A phenylalanine lies amid the helices of this target, flanked by aliphatic side chains, with an aspartate in a nearby loop. The target is the C-terminal Actinobacteria domain-containing protein of the HTH-type transcriptional regulator AlkX type, from Nocardioides albidus. All structures and binding changes here are computed, not measured.

Target: MLVGHADDPRTGLEEGLRLFLETAAEDPLIGRVRSGDAHHDLVRIVTTDAAPLLVRVAEHLETAATAAWPHVDPATRGELARVLARLAVGYVTMPPEYDDSPAAIAAGLSVLLAPR

Starting binder: MSEKEKFEEFLEEFGKEILKDLEKAEELIDKYEDEDLLDIKIILFDFLSIFGIAFYHFAIVSNGADEKDFEKLEEIKKRREKFVKKYLEKKEQ

That phenylalanine is the target's Phe20. The 93-residue binder lays its second helix across it, touching it with Ile50, Phe51 and Ala54, while the first and third helices add flanking contacts. The starting design is the initial running best, and each variant is built on and compared with the running best.

Our calculations indicate that L48A+A54K strongly disfavors complex formation. On the binder's second helix, Leu48 rests against the target's Leu53 and Ala54 against Phe20. The variant has no reliable pose. Lost nonpolar surface or a long, charged side chain beside Phe20 could each be responsible.

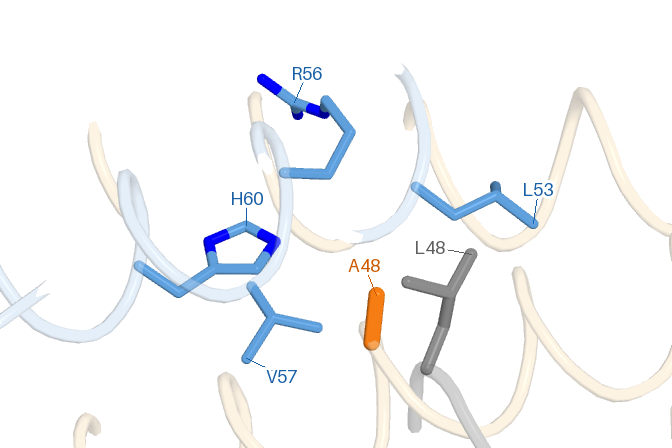
L48A, with the old side chain gray, the new one orange, and the target's Leu53, Arg56, Val57 and His60 blue. In every panel, a dashed line is a polar contact in that particular model; only those that persist from model to model count as bonds in the text.

The E17L variant is predicted to lose affinity. In the first helix, Glu17 only grazes the target's Arg56 and His60, whereas leucine settles against His60. That added packing does not pay, perhaps because a carboxylate better suits this basic neighborhood.

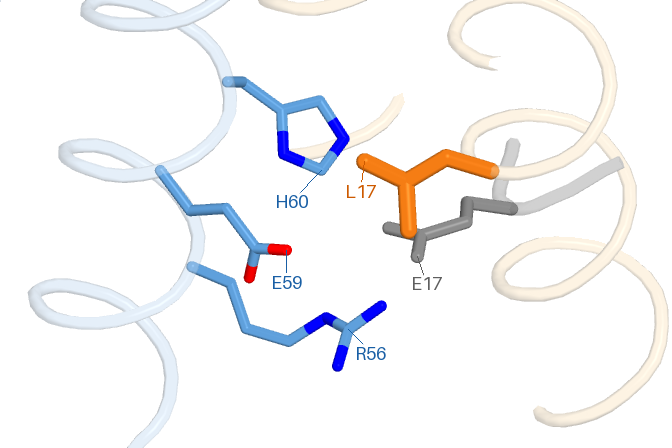
E17L with the target's Arg56, Glu59 and His60.

Should I40V+D46L be adopted, the target is expected to be held far more weakly. Valine keeps Ile40's contacts with the target's Asp41 and Ile45 and adds Arg44. Leu46 still meets the target's Leu29 and removes a negative charge near Asp27, but cannot hydrogen-bond to it. Neighboring contacts shift too, leaving the cause unresolved.

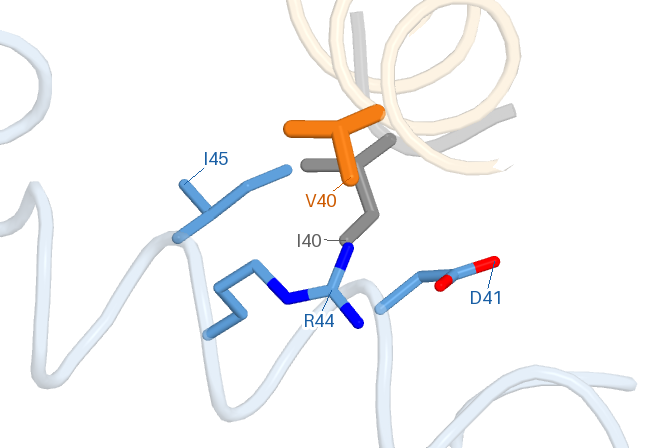
I40V with the target's Asp41, Arg44 and Ile45, the old binder overlaid on the new pose.

By calculation, I43F+D46N favors complex formation, and it becomes the running best. Ile43 touches the target's Leu29 and Val33; phenylalanine spans Ile30, Val33, Leu42, Val46 and Val92. Asn46 replaces a like-charge encounter with the target's Asp27 by a hydrogen bond. Fuller nonpolar packing and relief of repulsion may both contribute.

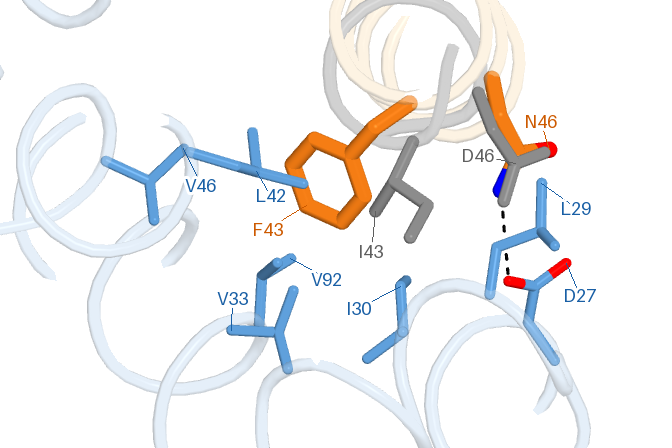
I43F+D46N with the target's Asp27, Leu29, Ile30, Val33, Leu42, Val46 and Val92.

The A54Y+F58V variant is predicted to lose much affinity, and its placement is uncertain. Tyrosine puts a bulky ring where alanine meets the target's Phe20. Valine removes the ring that spans the target's Gly12, Leu13, Ala64, Ala68 and Trp69. Crowding, an emptied hollow or both could explain the loss.

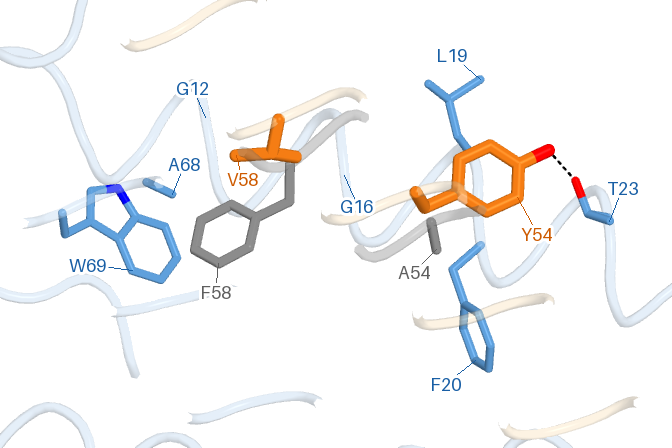
A54Y+F58V with the target's Gly12, Gly16, Leu19, Phe20, Thr23, Ala68 and Trp69.

With A65W+R80Q, the modelled hold on the target is far weaker. The binder's loop residue Ala65 makes a backbone hydrogen bond to the target's Gly4, while tryptophan finds no lasting contact. In the third helix, Gln80 reduces a salt bridge with the target's Asp27 to a neutral hydrogen bond. Either change may be costly.

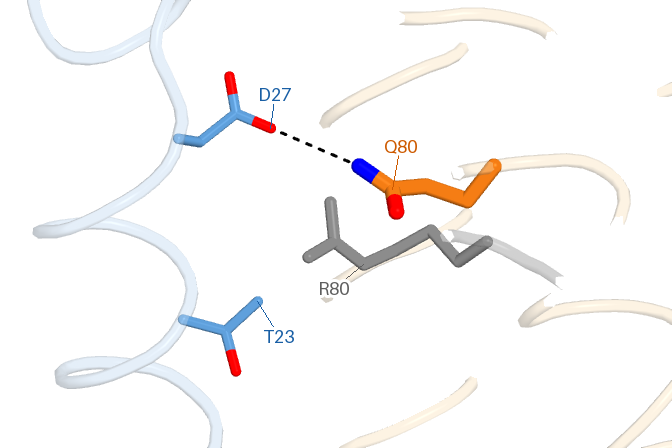
R80Q with the target's Thr23 and Asp27.

Calculations indicate that A54K+V61A strongly disfavors the complex, leaving no dependable pose. Lysine again replaces the alanine facing the target's Phe20, and Ala61 trims a valine that covers the target's Thr11, Gly12 and Glu15. Lys54 is a recurring suspect, though it is not tested alone.

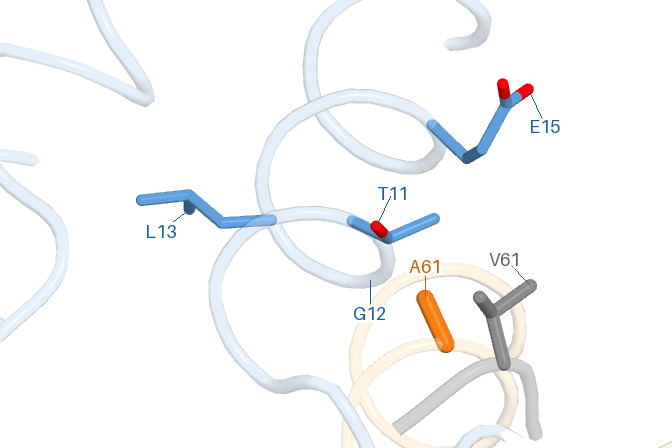
V61A with the target's Thr11, Gly12, Leu13 and Glu15, the variant overlaid on the earlier pose.

The F55Y+H57N variant is expected to lose much affinity, and it too cannot be placed with confidence. Phe55 lies against the target's Leu61 and Ala64, where a hydroxyl may be hard to bury. His57 covers the target's Glu15 and Leu19, which the smaller asparagine may not reach.

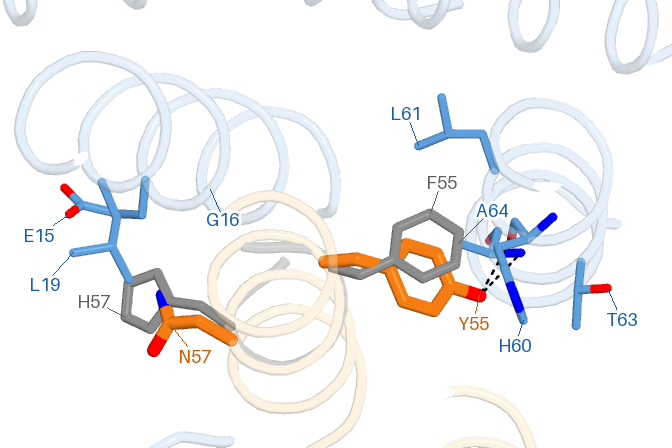
F55Y+H57N with the target's Glu15, Gly16, Leu19, His60, Leu61, Thr63 and Ala64.

Should E3R be adopted, the predicted hold weakens. The binder's Glu3 has no persistent target contact, and arginine merely brushes the target's Asp7. The contacts do not explain the loss.

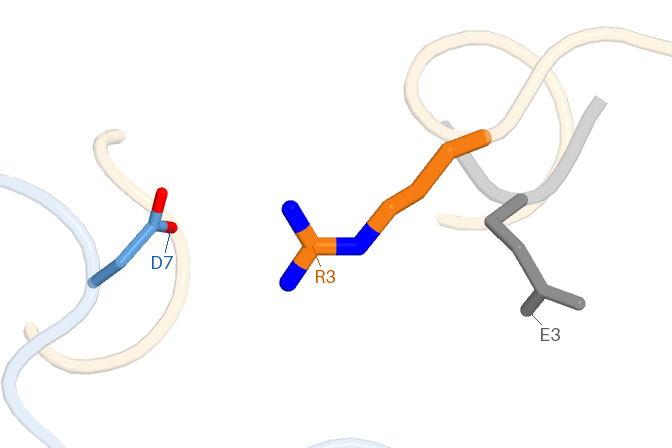
E3R with the target's Asp7.

Our calculations indicate that F43I disfavors complex formation. Isoleucine keeps the target's Val33 and Leu42 but gives up Ile30, Val46 and Val92. Because Asn46 stays, this reversal isolates a benefit of Phe43, probably its longer reach into the nonpolar patch.

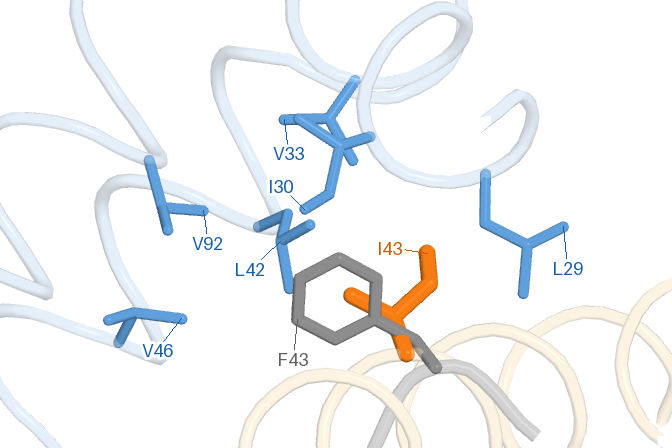
F43I with the target's Leu29, Ile30, Val33, Leu42, Val46 and Val92.

The K6R+L88E variant is predicted to gain affinity and becomes the running best. Binder position 6 stays free of steady contact, and Glu88 rests on the target's Pro28 as leucine does. The binder's Tyr87 and Asp39 gain packing on Pro28 and Leu29, respectively, but neither substitution clearly accounts for the improvement.

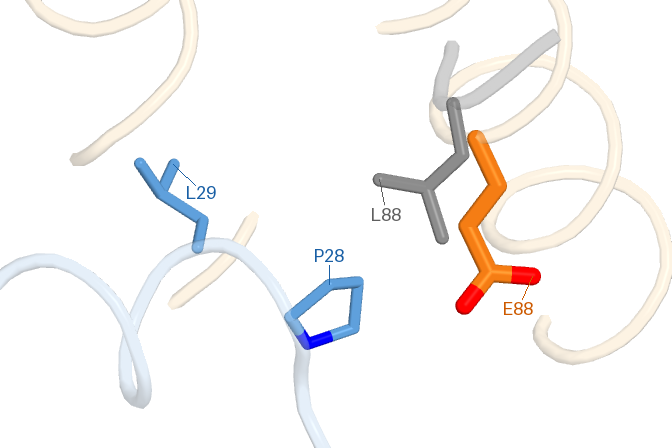
L88E with the target's Pro28 and Leu29.

With G52F+A54G, the target is expected to be held far more weakly. Phe52 reaches the target's His60, where glycine has no steady contact, but Gly54 only skims Gly16 and Phe20. Losing alanine's methyl group may cost both packing and helix stability. The binder's Asp39 also loses its salt bridge to the target's Arg32.

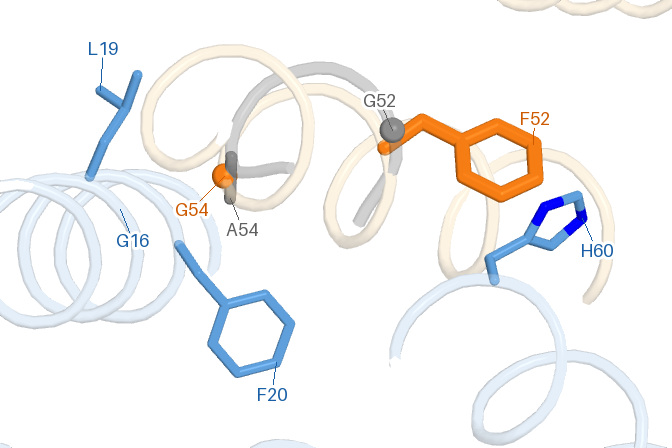
G52F+A54G with the target's Gly16, Leu19, Phe20 and His60.

By calculation, I50H+V61K strongly disfavors the complex. His50 adds hydrogen bonds to the target's Thr23 and Asp27 but loses isoleucine's contact with Ile30. Lys61 forms a salt bridge with the target's Glu15 but leaves Thr11 and Gly12. The new polar bonds apparently fail to repay the lost packing.

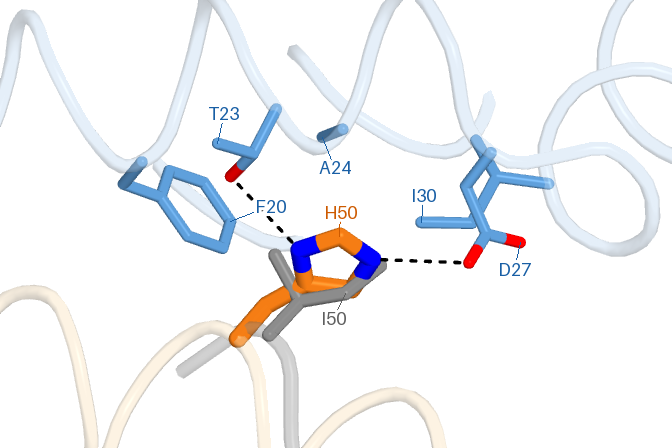
I50H with the target's Phe20, Thr23, Ala24, Asp27 and Ile30.

The K41A+V61K variant is predicted to lose much affinity. Neither lysine nor alanine at binder position 41 steadily engages the target. Lys61 pairs with the target's Asp7 and Glu15, again abandoning Thr11 and Gly12. Exposed salt bridges may be a poor exchange for valine's close fit.

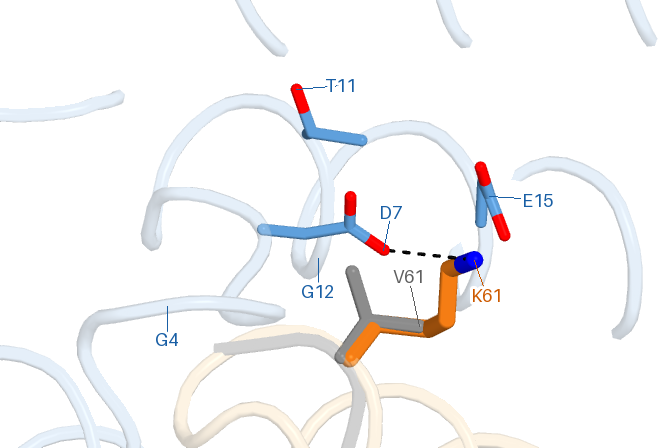
V61K with the target's Gly4, Asp7, Thr11, Gly12 and Glu15.

Should I42V+A65V be adopted, the modelled hold becomes far weaker. Val42 keeps isoleucine's contact with the target's Leu29, and loop position 65 has no stable partner before or after. The binder's Asp39 and Phe43 slip off Leu29, which may matter, but the size of the loss is unexplained.

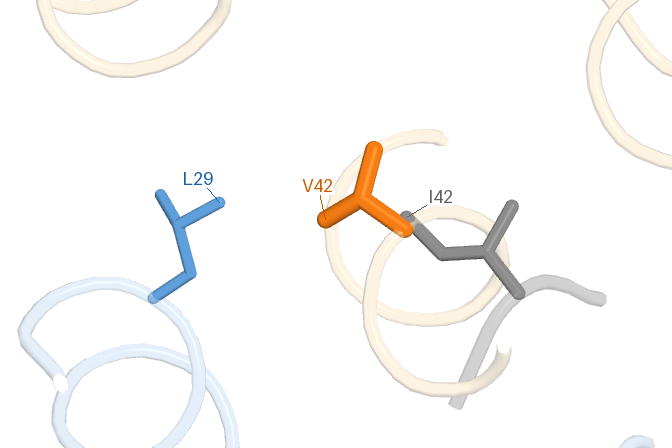
I42V with the target's Leu29, the old binder overlaid on the new pose.

Calculations indicate that D39M+F70W disfavors complex formation. Asp39 touches the target's Leu29 and forms a salt bridge with Arg32; methionine keeps neither. Position 70, in the third helix, has no steady target contact with either ring, so the lost charge pair is the likelier cause.

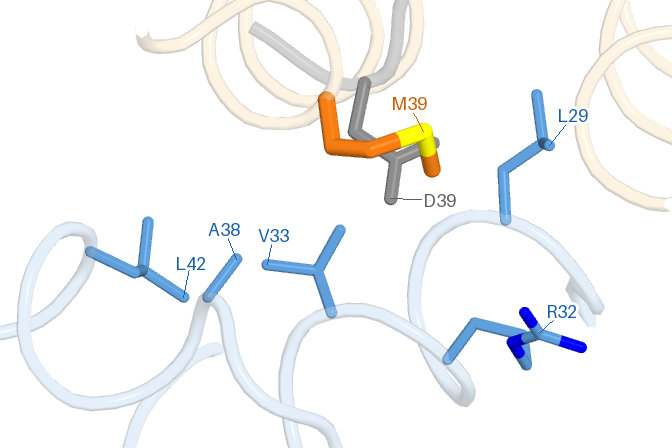
D39M with the target's Leu29, Arg32, Val33, Ala38 and Leu42.

The I60T+K77R variant is expected to lose much affinity. Binder position 60 makes no lasting target contact, and Arg77, like lysine, only grazes the target's Leu19. The effect may be indirect, since threonine could weaken the binder's own packing and its Asp39 disengages from the target's Arg32.

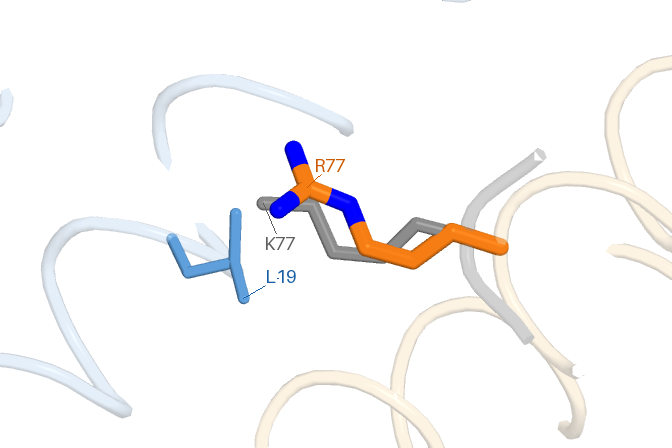
K77R with the target's Leu19.

With F51T, the target is predicted to be held more tightly, and the substitution is kept. Phe51 touches the target's Phe20, Val57, His60 and Leu61, whereas threonine retains only Phe20. The binder's Phe43 regains the target's Val92. A smaller side chain may let the helix seat better, though the contacts do not establish this.

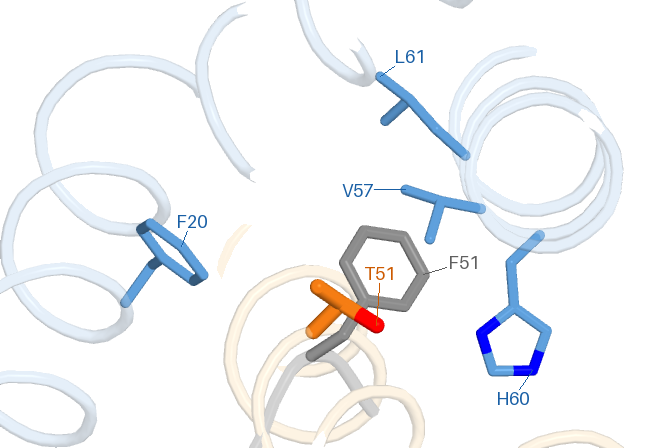
F51T with the target's Phe20, Val57, His60 and Leu61.

The best design overall carries K6R+I43F+D46N+F51T+L88E. It is predicted to bind far better than the start, with a confidently modelled interface.

Final binder: MSEKERFEEFLEEFGKEILKDLEKAEELIDKYEDEDLLDIKIFLFNFLSITGIAFYHFAIVSNGADEKDFEKLEEIKKRREKFVKKYEEKKEQ

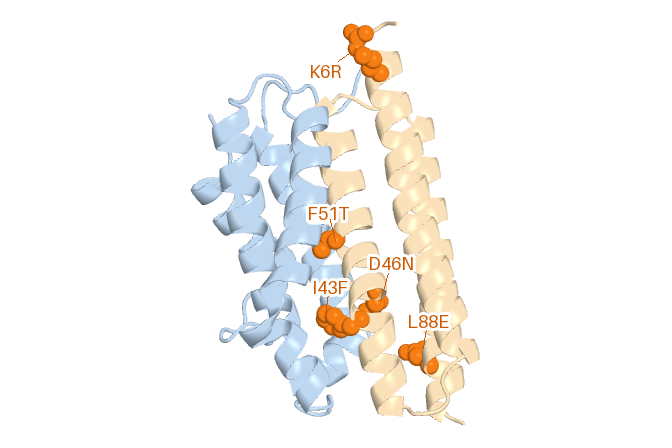
The final complex, with the target pale blue, the binder pale orange and side chains that differ from the start as orange spheres.

The predictions favor a largely nonpolar helix laid across the target's Phe20. Single substitutions support phenylalanine over isoleucine at binder position 43, reaching the target's Leu42, Val46 and Val92, and threonine over phenylalanine at 51. The binder's Phe47, never varied, spreads from Phe20 to Val92. Paired substitutions suggest keeping the binder's Ile50 and Ala54 against Phe20, Phe55 by Leu61, His57 by Glu15, Phe58 by Trp69 and compact Val61 over Gly12.

At the rim, the favored design meets the target's Asp27 with neutral Asn46 and positive Arg80, and the target's Arg32 with Asp39. The predictions caution against bulk, charge or glycine at binder position 54, lysine at 61, and trading close nonpolar packing for extra polar bonds.